Side-chain changes in a minibinder against a DUF2442 domain-containing protein

The target is a bacterial DUF2442 domain-containing protein.

Target sequence: MLGTATLPKTNSQITSIEDDGFWLLVQNEEFFVPFDRYPDFQNATIQQIFNFEDDGDEFYWADLDIDIELDALRHPDRFPLIFQK

Starting binder sequence: GPSHAEIVAEFKRLLPEVIAAGKIESPREFLRNSQVVRSASSDPKFRSNLSKLRDKARPVLKRVKAEEAAAQ

Folding the sequences together gives this model.
Amino acid sequence: MLGTATLPKTNSQITSIEDDGFWLLVQNEEFFVPFDRYPDFQNATIQQIFNFEDDGDEFYWADLDIDIELDALRHPDRFPLIFQK
Amino acid sequence: GPSHAEIVAEFKRLLPEVIAAGKIESPREFLRNSQVVRSASSDPKFRSNLSKLRDKARPVLKRVKAEEAAAQ
Repeated sequence: MLGTATLPKTNSQITSIEDDGFWLLVQNEEFFVPFDRYPDFQNATIQQIFNFEDDGDEFYWADLDIDIELDALRHPDRFPLIFQK
Repeated sequence: GPSHAEIVAEFKRLLPEVIAAGKIESPREFLRNSQVVRSASSDPKFRSNLSKLRDKARPVLKRVKAEEAAAQ
């Protein structure tokens, strides 16, 4: 099989938004994106939260300049925030 | 843990050399860490300056990802 020049896209969508975060469906897995870990979503509009790109490796919200790596959703304890104890 | 001022100083020490030299050796690590640093600050000018640096790093990461995909 010939390799591709681009990363494969995942099929992802936001399934619900709650007061403390939102749910992201990636292929057949659901992940919770908590506002406590990603506080730059706290003042975002719903339209800004829905406006993201998925490149197969990470998700990017251009309006908010927020990156979330898929590995960070799968293994959040391996991606500690530098400024948390 | 480090204070906000210490965090900012460390990023300023690390980033200008990388950007001035025209290379970003670990754009994933830079984008990951700068997001955490920005989230720790309420200073609009500091946050805006970090976003500008992130804008310079993002095309480099995109190129790295494309090269990695082609190597697979």

All structures and binding effects here are computational predictions, and none has been measured experimentally.

1. R38K changes a residue in the binder's second helix, where the arginine forms salt bridges with target D40 and D65, rests against D65 and hydrogen-bonds to its backbone. Predicted affinity is higher than for the starting sequence, and this design becomes the baseline. The lysine keeps the salt bridges and the packing but gives up the hydrogen bond. Elsewhere, binder V18 and R32 settle against target F83 and E69 respectively, while binder K65 stops leaning on target D57. Positive charge seems to matter more here than arginine's extra hydrogen bonding, though the source of the gain is unclear.

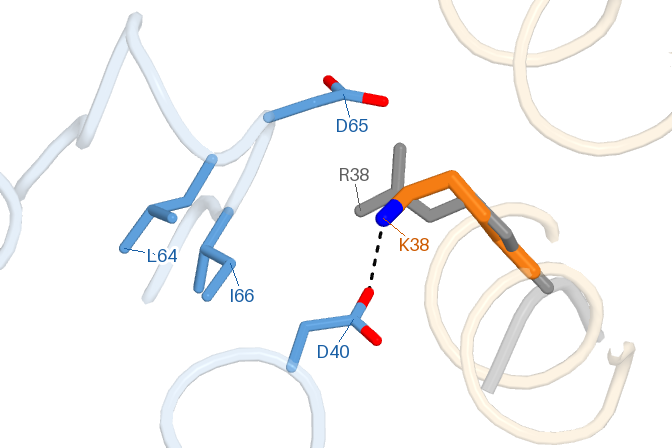
R38K is shown with the old side chain in gray, the new one in orange, and target D40, L64, D65 and I66 in blue. Throughout, dashed lines are the polar contacts of just the one model drawn; some don't hold up in repeat predictions, and the text doesn't count them.

2. K65L replaces a third-helix lysine that pairs with target D55, D57 and E58. The design ranks lower than the baseline. Leucine finds no lasting partner, and although binder K62 picks up target D55, binder K38 loses its salt bridge to target D65 and binder V18 leaves target F83. A hydrocarbon side chain probably has little to offer this cluster of carboxylates.

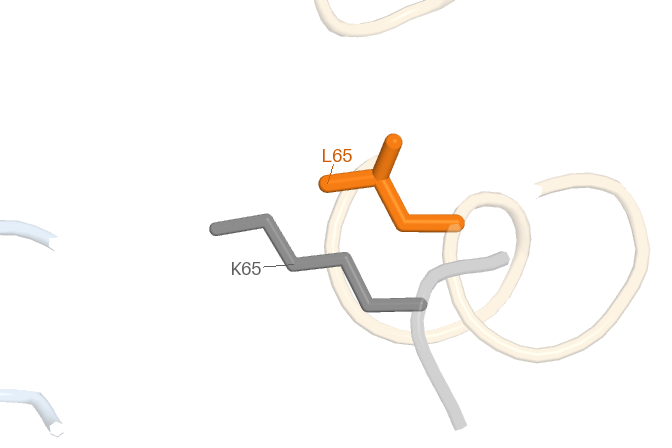
K65L is shown with the old binder laid onto the new pose and no target residue near enough to draw.

3. R58V alters a third-helix arginine that lies against target Y60, hydrogen-bonds to it and forms salt bridges with target D65 and D67. The predicted effect is strongly negative. The binder can no longer be placed reliably on the target, presumably because valine has neither the reach nor the charge to link the tyrosine and the aspartates.

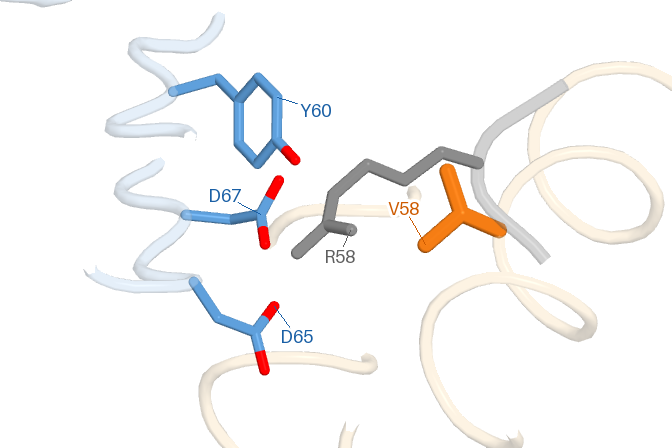
R58V is laid onto the earlier pose, beside target Y60, D65 and D67.

4. R54Y acts one helical turn earlier, where the arginine touches target D65, hydrogen-bonds to its backbone and pairs with both D65 and D67. Predicted affinity is much lower. No dependable binding arrangement emerges. Tyrosine is large and can donate a hydrogen bond, but its neutral ring is likely a poor substitute for a cation beside these aspartates.

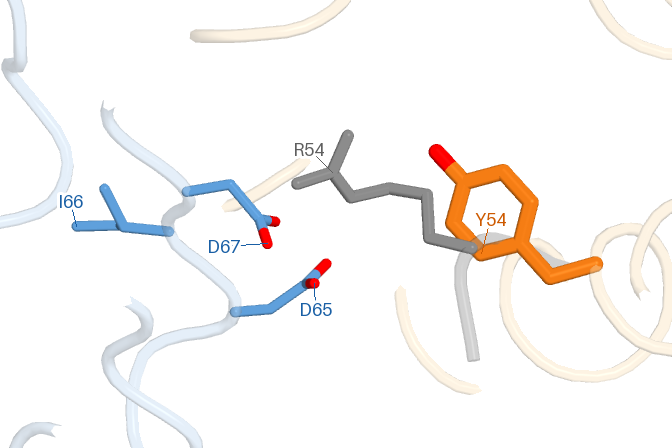
R54Y is laid onto the earlier pose, beside target D65, I66 and D67.

5. S39F puts phenylalanine in place of a second-helix serine that sits against target P39. This design ranks far lower. The binder shifts, the ring makes no consistent contact, and binder V18 and V37 come away from target F83, while binder R32 loses its packing against target E69. The likely reading is that the surfaces approach too closely here to admit a bulky group.

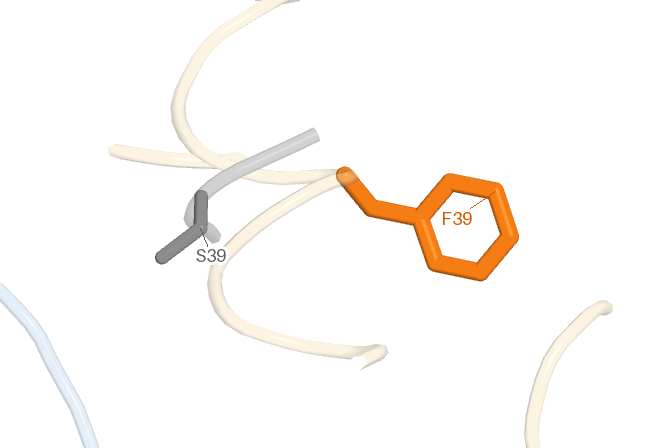
S39F is shown with the old binder laid onto the new pose and no target residue in drawing range.

6. P27A changes a proline early in the second helix that has no regular contact with the target. The predicted effect is positive, and the baseline is now R38K/P27A. Alanine does not engage the target either. Binder L61 comes to rest against target E58, while binder V18 leaves target F83, binder R32 loses its packing against target E69, and binder K65 loses its salt bridge to target D57. The benefit is probably indirect, perhaps through the way the helix begins once the proline ring no longer restrains the backbone.

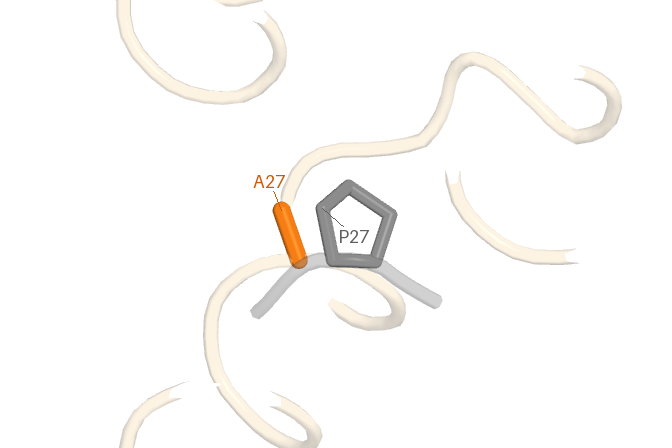
P27A is shown with no target residue close enough to draw.

7. A20K adds a positive charge in the first helix, at an alanine that does not engage the target. Predicted affinity is essentially unchanged, so the baseline stands. The lysine finds no partner, which suggests that added charge does little unless it is placed near the target's carboxylates.

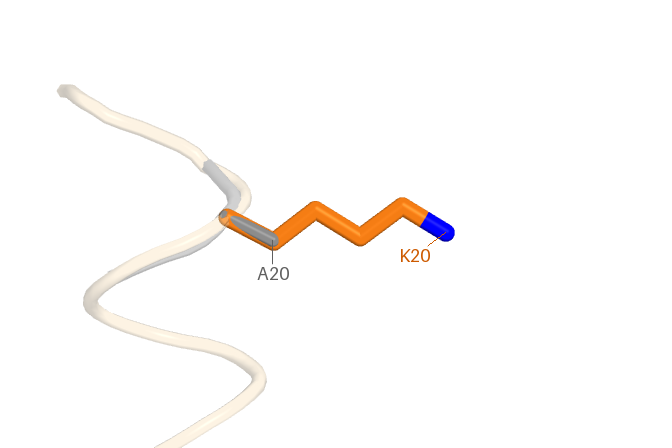
A20K is shown with the old binder laid onto the new pose and no target residue nearby.

8. R54L puts leucine at the third-helix arginine that bridges target D65 and D67 and hydrogen-bonds to the D65 backbone. The design ranks far lower than the baseline, and its position on the target is uncertain. Leucine is comfortable in helices, so the loss more likely reflects the missing charge and hydrogen bonding than a damaged fold.

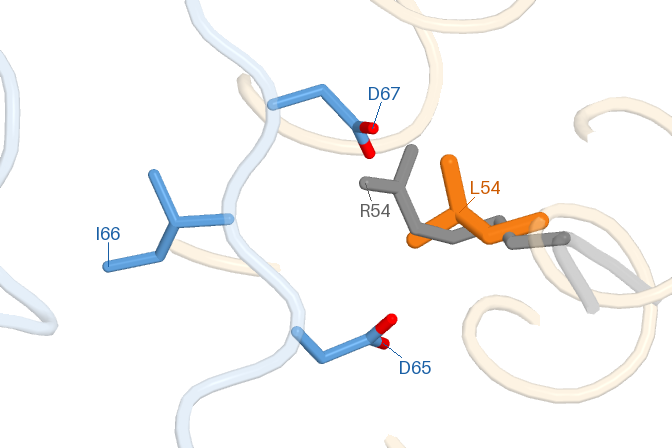
R54L is shown with target D65, I66 and D67.

9. S41Y changes a serine in the loop between the second and third helices, with no persistent target contact. Predicted affinity is much lower, and no well-defined complex is obtained. Contacts do not explain this; the loop may need a small residue to keep the two helices correctly arranged.

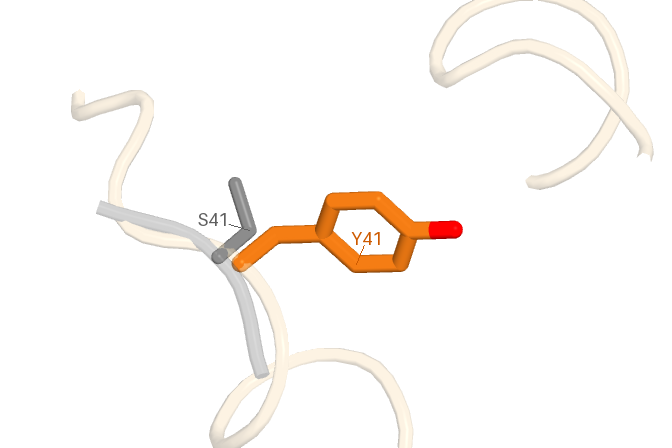
S41Y is laid onto the earlier pose, with no target residue near enough to draw.

10. S39H replaces the second-helix serine that touches target P39. The predicted effect is negative. Yet histidine lies against target Y38 and P39 and hydrogen-bonds to D40, and binder R28 and K65 gain salt bridges to target D57. Binder K38, however, no longer rests against target D65. As with phenylalanine, a ring may crowd this spot, at a cost that the added contacts do not repay.

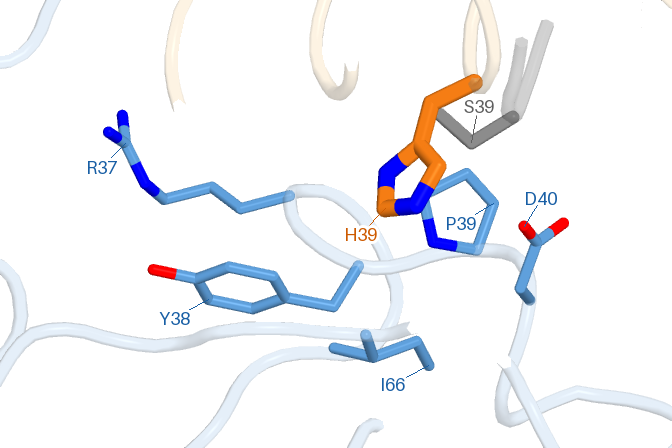
S39H is shown with target R37, Y38, P39, D40 and I66.

11. P59A removes a third-helix proline that has no stable partner on the target. The design ranks about level with the baseline and is not kept. Alanine also stays out of the interface. One might expect a more regular helix, but replacing a helical proline evidently does not always raise predicted affinity.

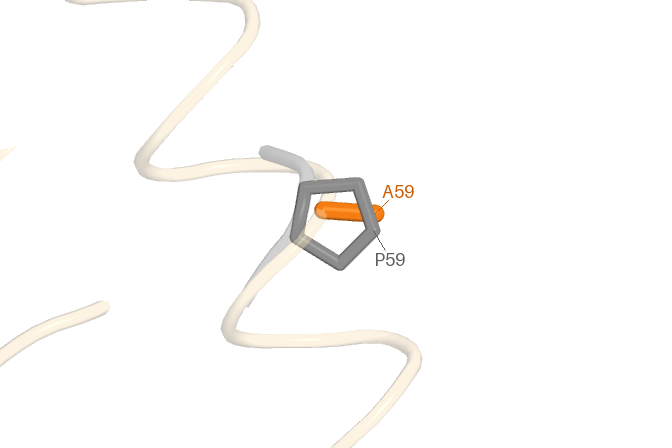
P59A is shown with no target residue in drawing range.

12. E29L removes a negative charge from the second helix, at a residue without lasting target contact. The predicted effect is neutral, and the change is set aside. Leucine stays unengaged, although binder R28 and K65 pair with target D57 and binder N33 hydrogen-bonds to the backbone of target Q84. These additions appear to be worth little.

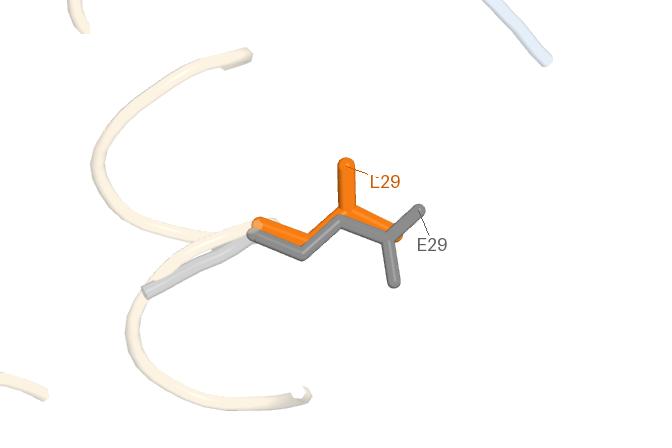
E29L is shown with no target residue close by.

13. R54M substitutes methionine for the arginine that holds target D65 and D67 through salt bridges, with packing and a backbone hydrogen bond at D65. Predicted affinity is far lower. Methionine only grazes the aspartates, and a new hydrogen bond from binder S39 to target D40 does not compensate. Aromatic, branched and flexible neutral residues all fare badly here, which points to the charged guanidinium group as the important feature.

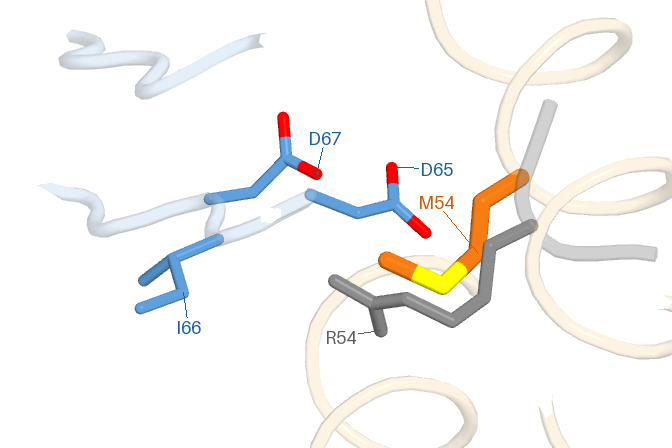
R54M is shown with target D65, I66 and D67.

14. K65G strips the side chain from the third-helix lysine, which in the current baseline pairs with target D55 and E58 and lies along E58. The design ranks much lower. Glycine holds nothing on the target, and the binder slips from its position. Losing the charge probably releases this end of the helix, and glycine's flexibility may add to the damage.

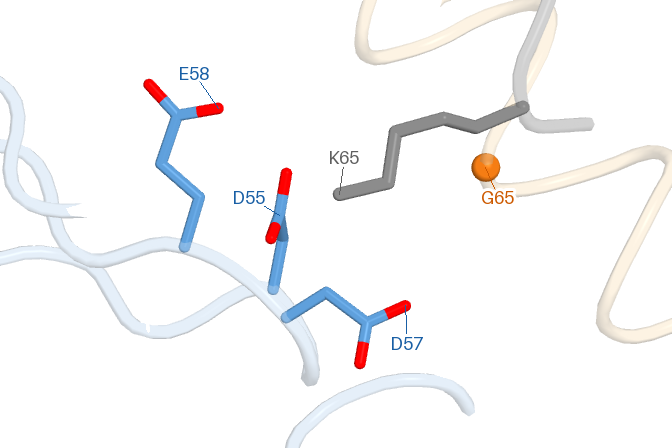
K65G is shown with target D55, D57 and E58.

15. K65Y exchanges the same lysine, the partner of target D55 and E58, for an aromatic residue. The predicted effect is large and negative. The binder docks differently, with the tyrosine against target F32 and P76 and hydrogen-bonded to the backbone of target L73. Together with the leucine and glycine results, this suggests that a positive charge here helps secure the binder at the acidic patch.

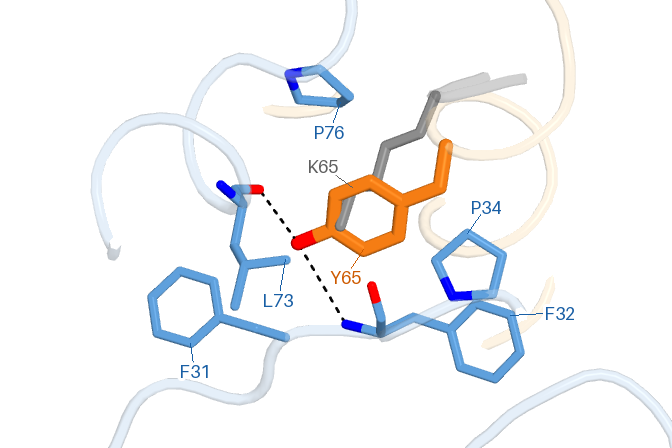
K65Y is shown with the old binder laid onto the new pose, beside target F31, F32, P34, L73 and P76.

16. L61K places a lysine where a third-helix leucine leans on target E58. Predicted affinity is about the same, and the baseline keeps its leucine. The lysine preserves that packing and adds salt bridges to target E58 and D67. Binder R28 and K65 also reach target D57, and binder S39 hydrogen-bonds to target D40. The new ion pairs may only just repay the cost of shedding water and ordering flexible side chains.

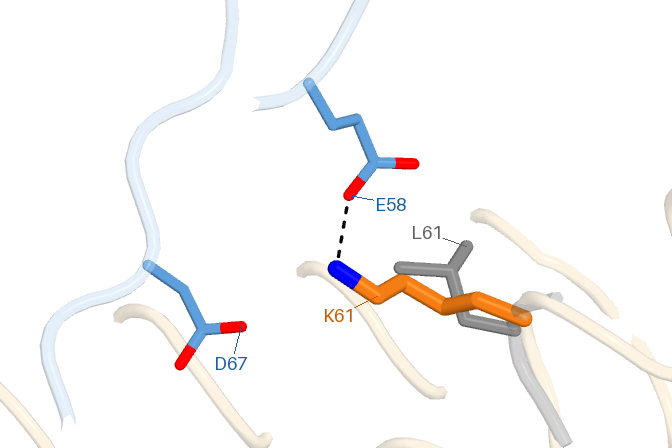
L61K is shown with target E58 and D67.

17. V36A trims a second-helix valine that touches target L81. The ranking hardly moves, and the change is not carried forward. Alanine loses that contact, while binder R28 and K65 gain salt bridges to target D57. Either this hydrophobic contact contributes little, or the gains elsewhere offset its loss.

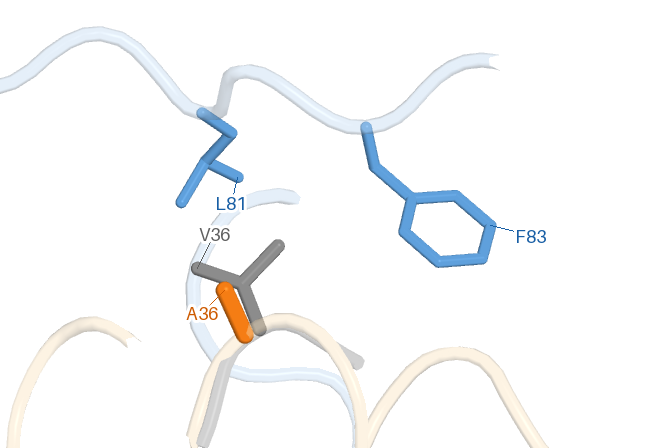
V36A is shown with target L81 and F83.

18. L31I moves the branch point of a second-helix side chain that only brushes target D67. The predicted effect is neutral, leaving the baseline as it is. Isoleucine sits more fully against D67, as does binder R58, but extra packing against an aspartate that is already paired probably adds little.

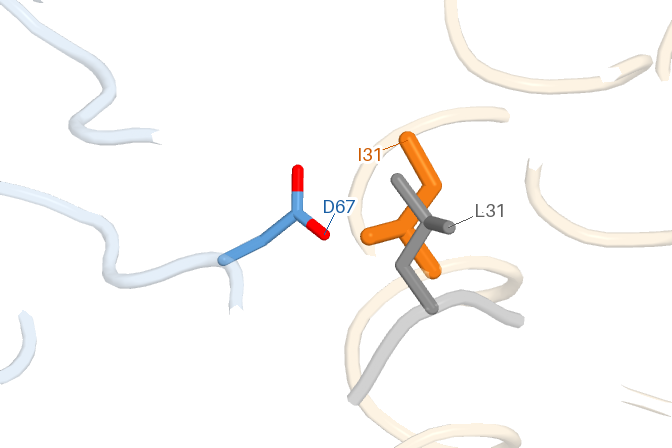
L31I is shown with target D67.

19. V64L enlarges a third-helix valine that makes no sustained contact with the target. Predicted affinity stays about level, and the valine is retained. Leucine does not engage the target either. Binder R28 and K65 gain salt bridges to target D57 as binder L61 and K65 lose their packing against target E58, in what looks like an even trade.

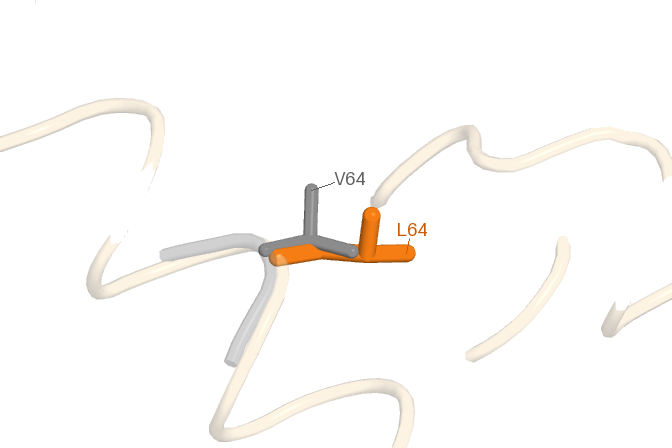
V64L is shown with no target residue near enough to draw.

The best design overall is P27A/R38K, and its predicted affinity is far higher than that of the starting binder.

Final binder sequence: GPSHAEIVAEFKRLLPEVIAAGKIESAREFLRNSQVVKSASSDPKFRSNLSKLRDKARPVLKRVKAEEAAAQ

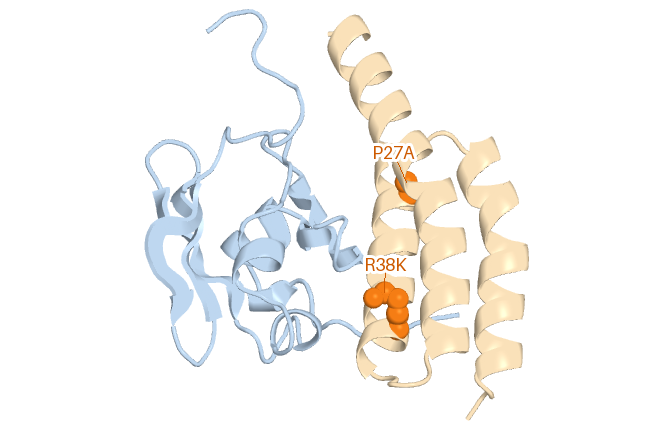
The final complex is shown with the target in pale blue, the binder in pale orange, and the P27A and R38K side chains as orange spheres.

The predictions favor a binder whose second and third helices present long, positively charged side chains to the target's acidic surface. At the center, binder R54 and R58 pair with target D65 and D67, with R54 also holding the D65 backbone and R58 engaging target Y60. Both are best kept as arginine. On one flank, binder K65 supplies the charge that suits target D55 and E58. On the other, lysine is preferred to arginine at binder position 38, facing target D40 and D65. The confidently modelled final interface also joins binder R28, R32, Q35 and R47 to target E58, E69, D67 and D40 respectively, although no change tests their importance.

The predictions also favor keeping the small serines at binder positions 39 and 41, and alanine over proline at 27, while positions 31, 36 and 61 tolerate the changes tried. They argue against neutral residues at binder positions 54, 58 and 65, and against rings at 39 and 41. Extra salt bridges around the edge bring no clear predicted gain, so preserving the central charge pairs and the close fit beside them takes priority over adding contacts.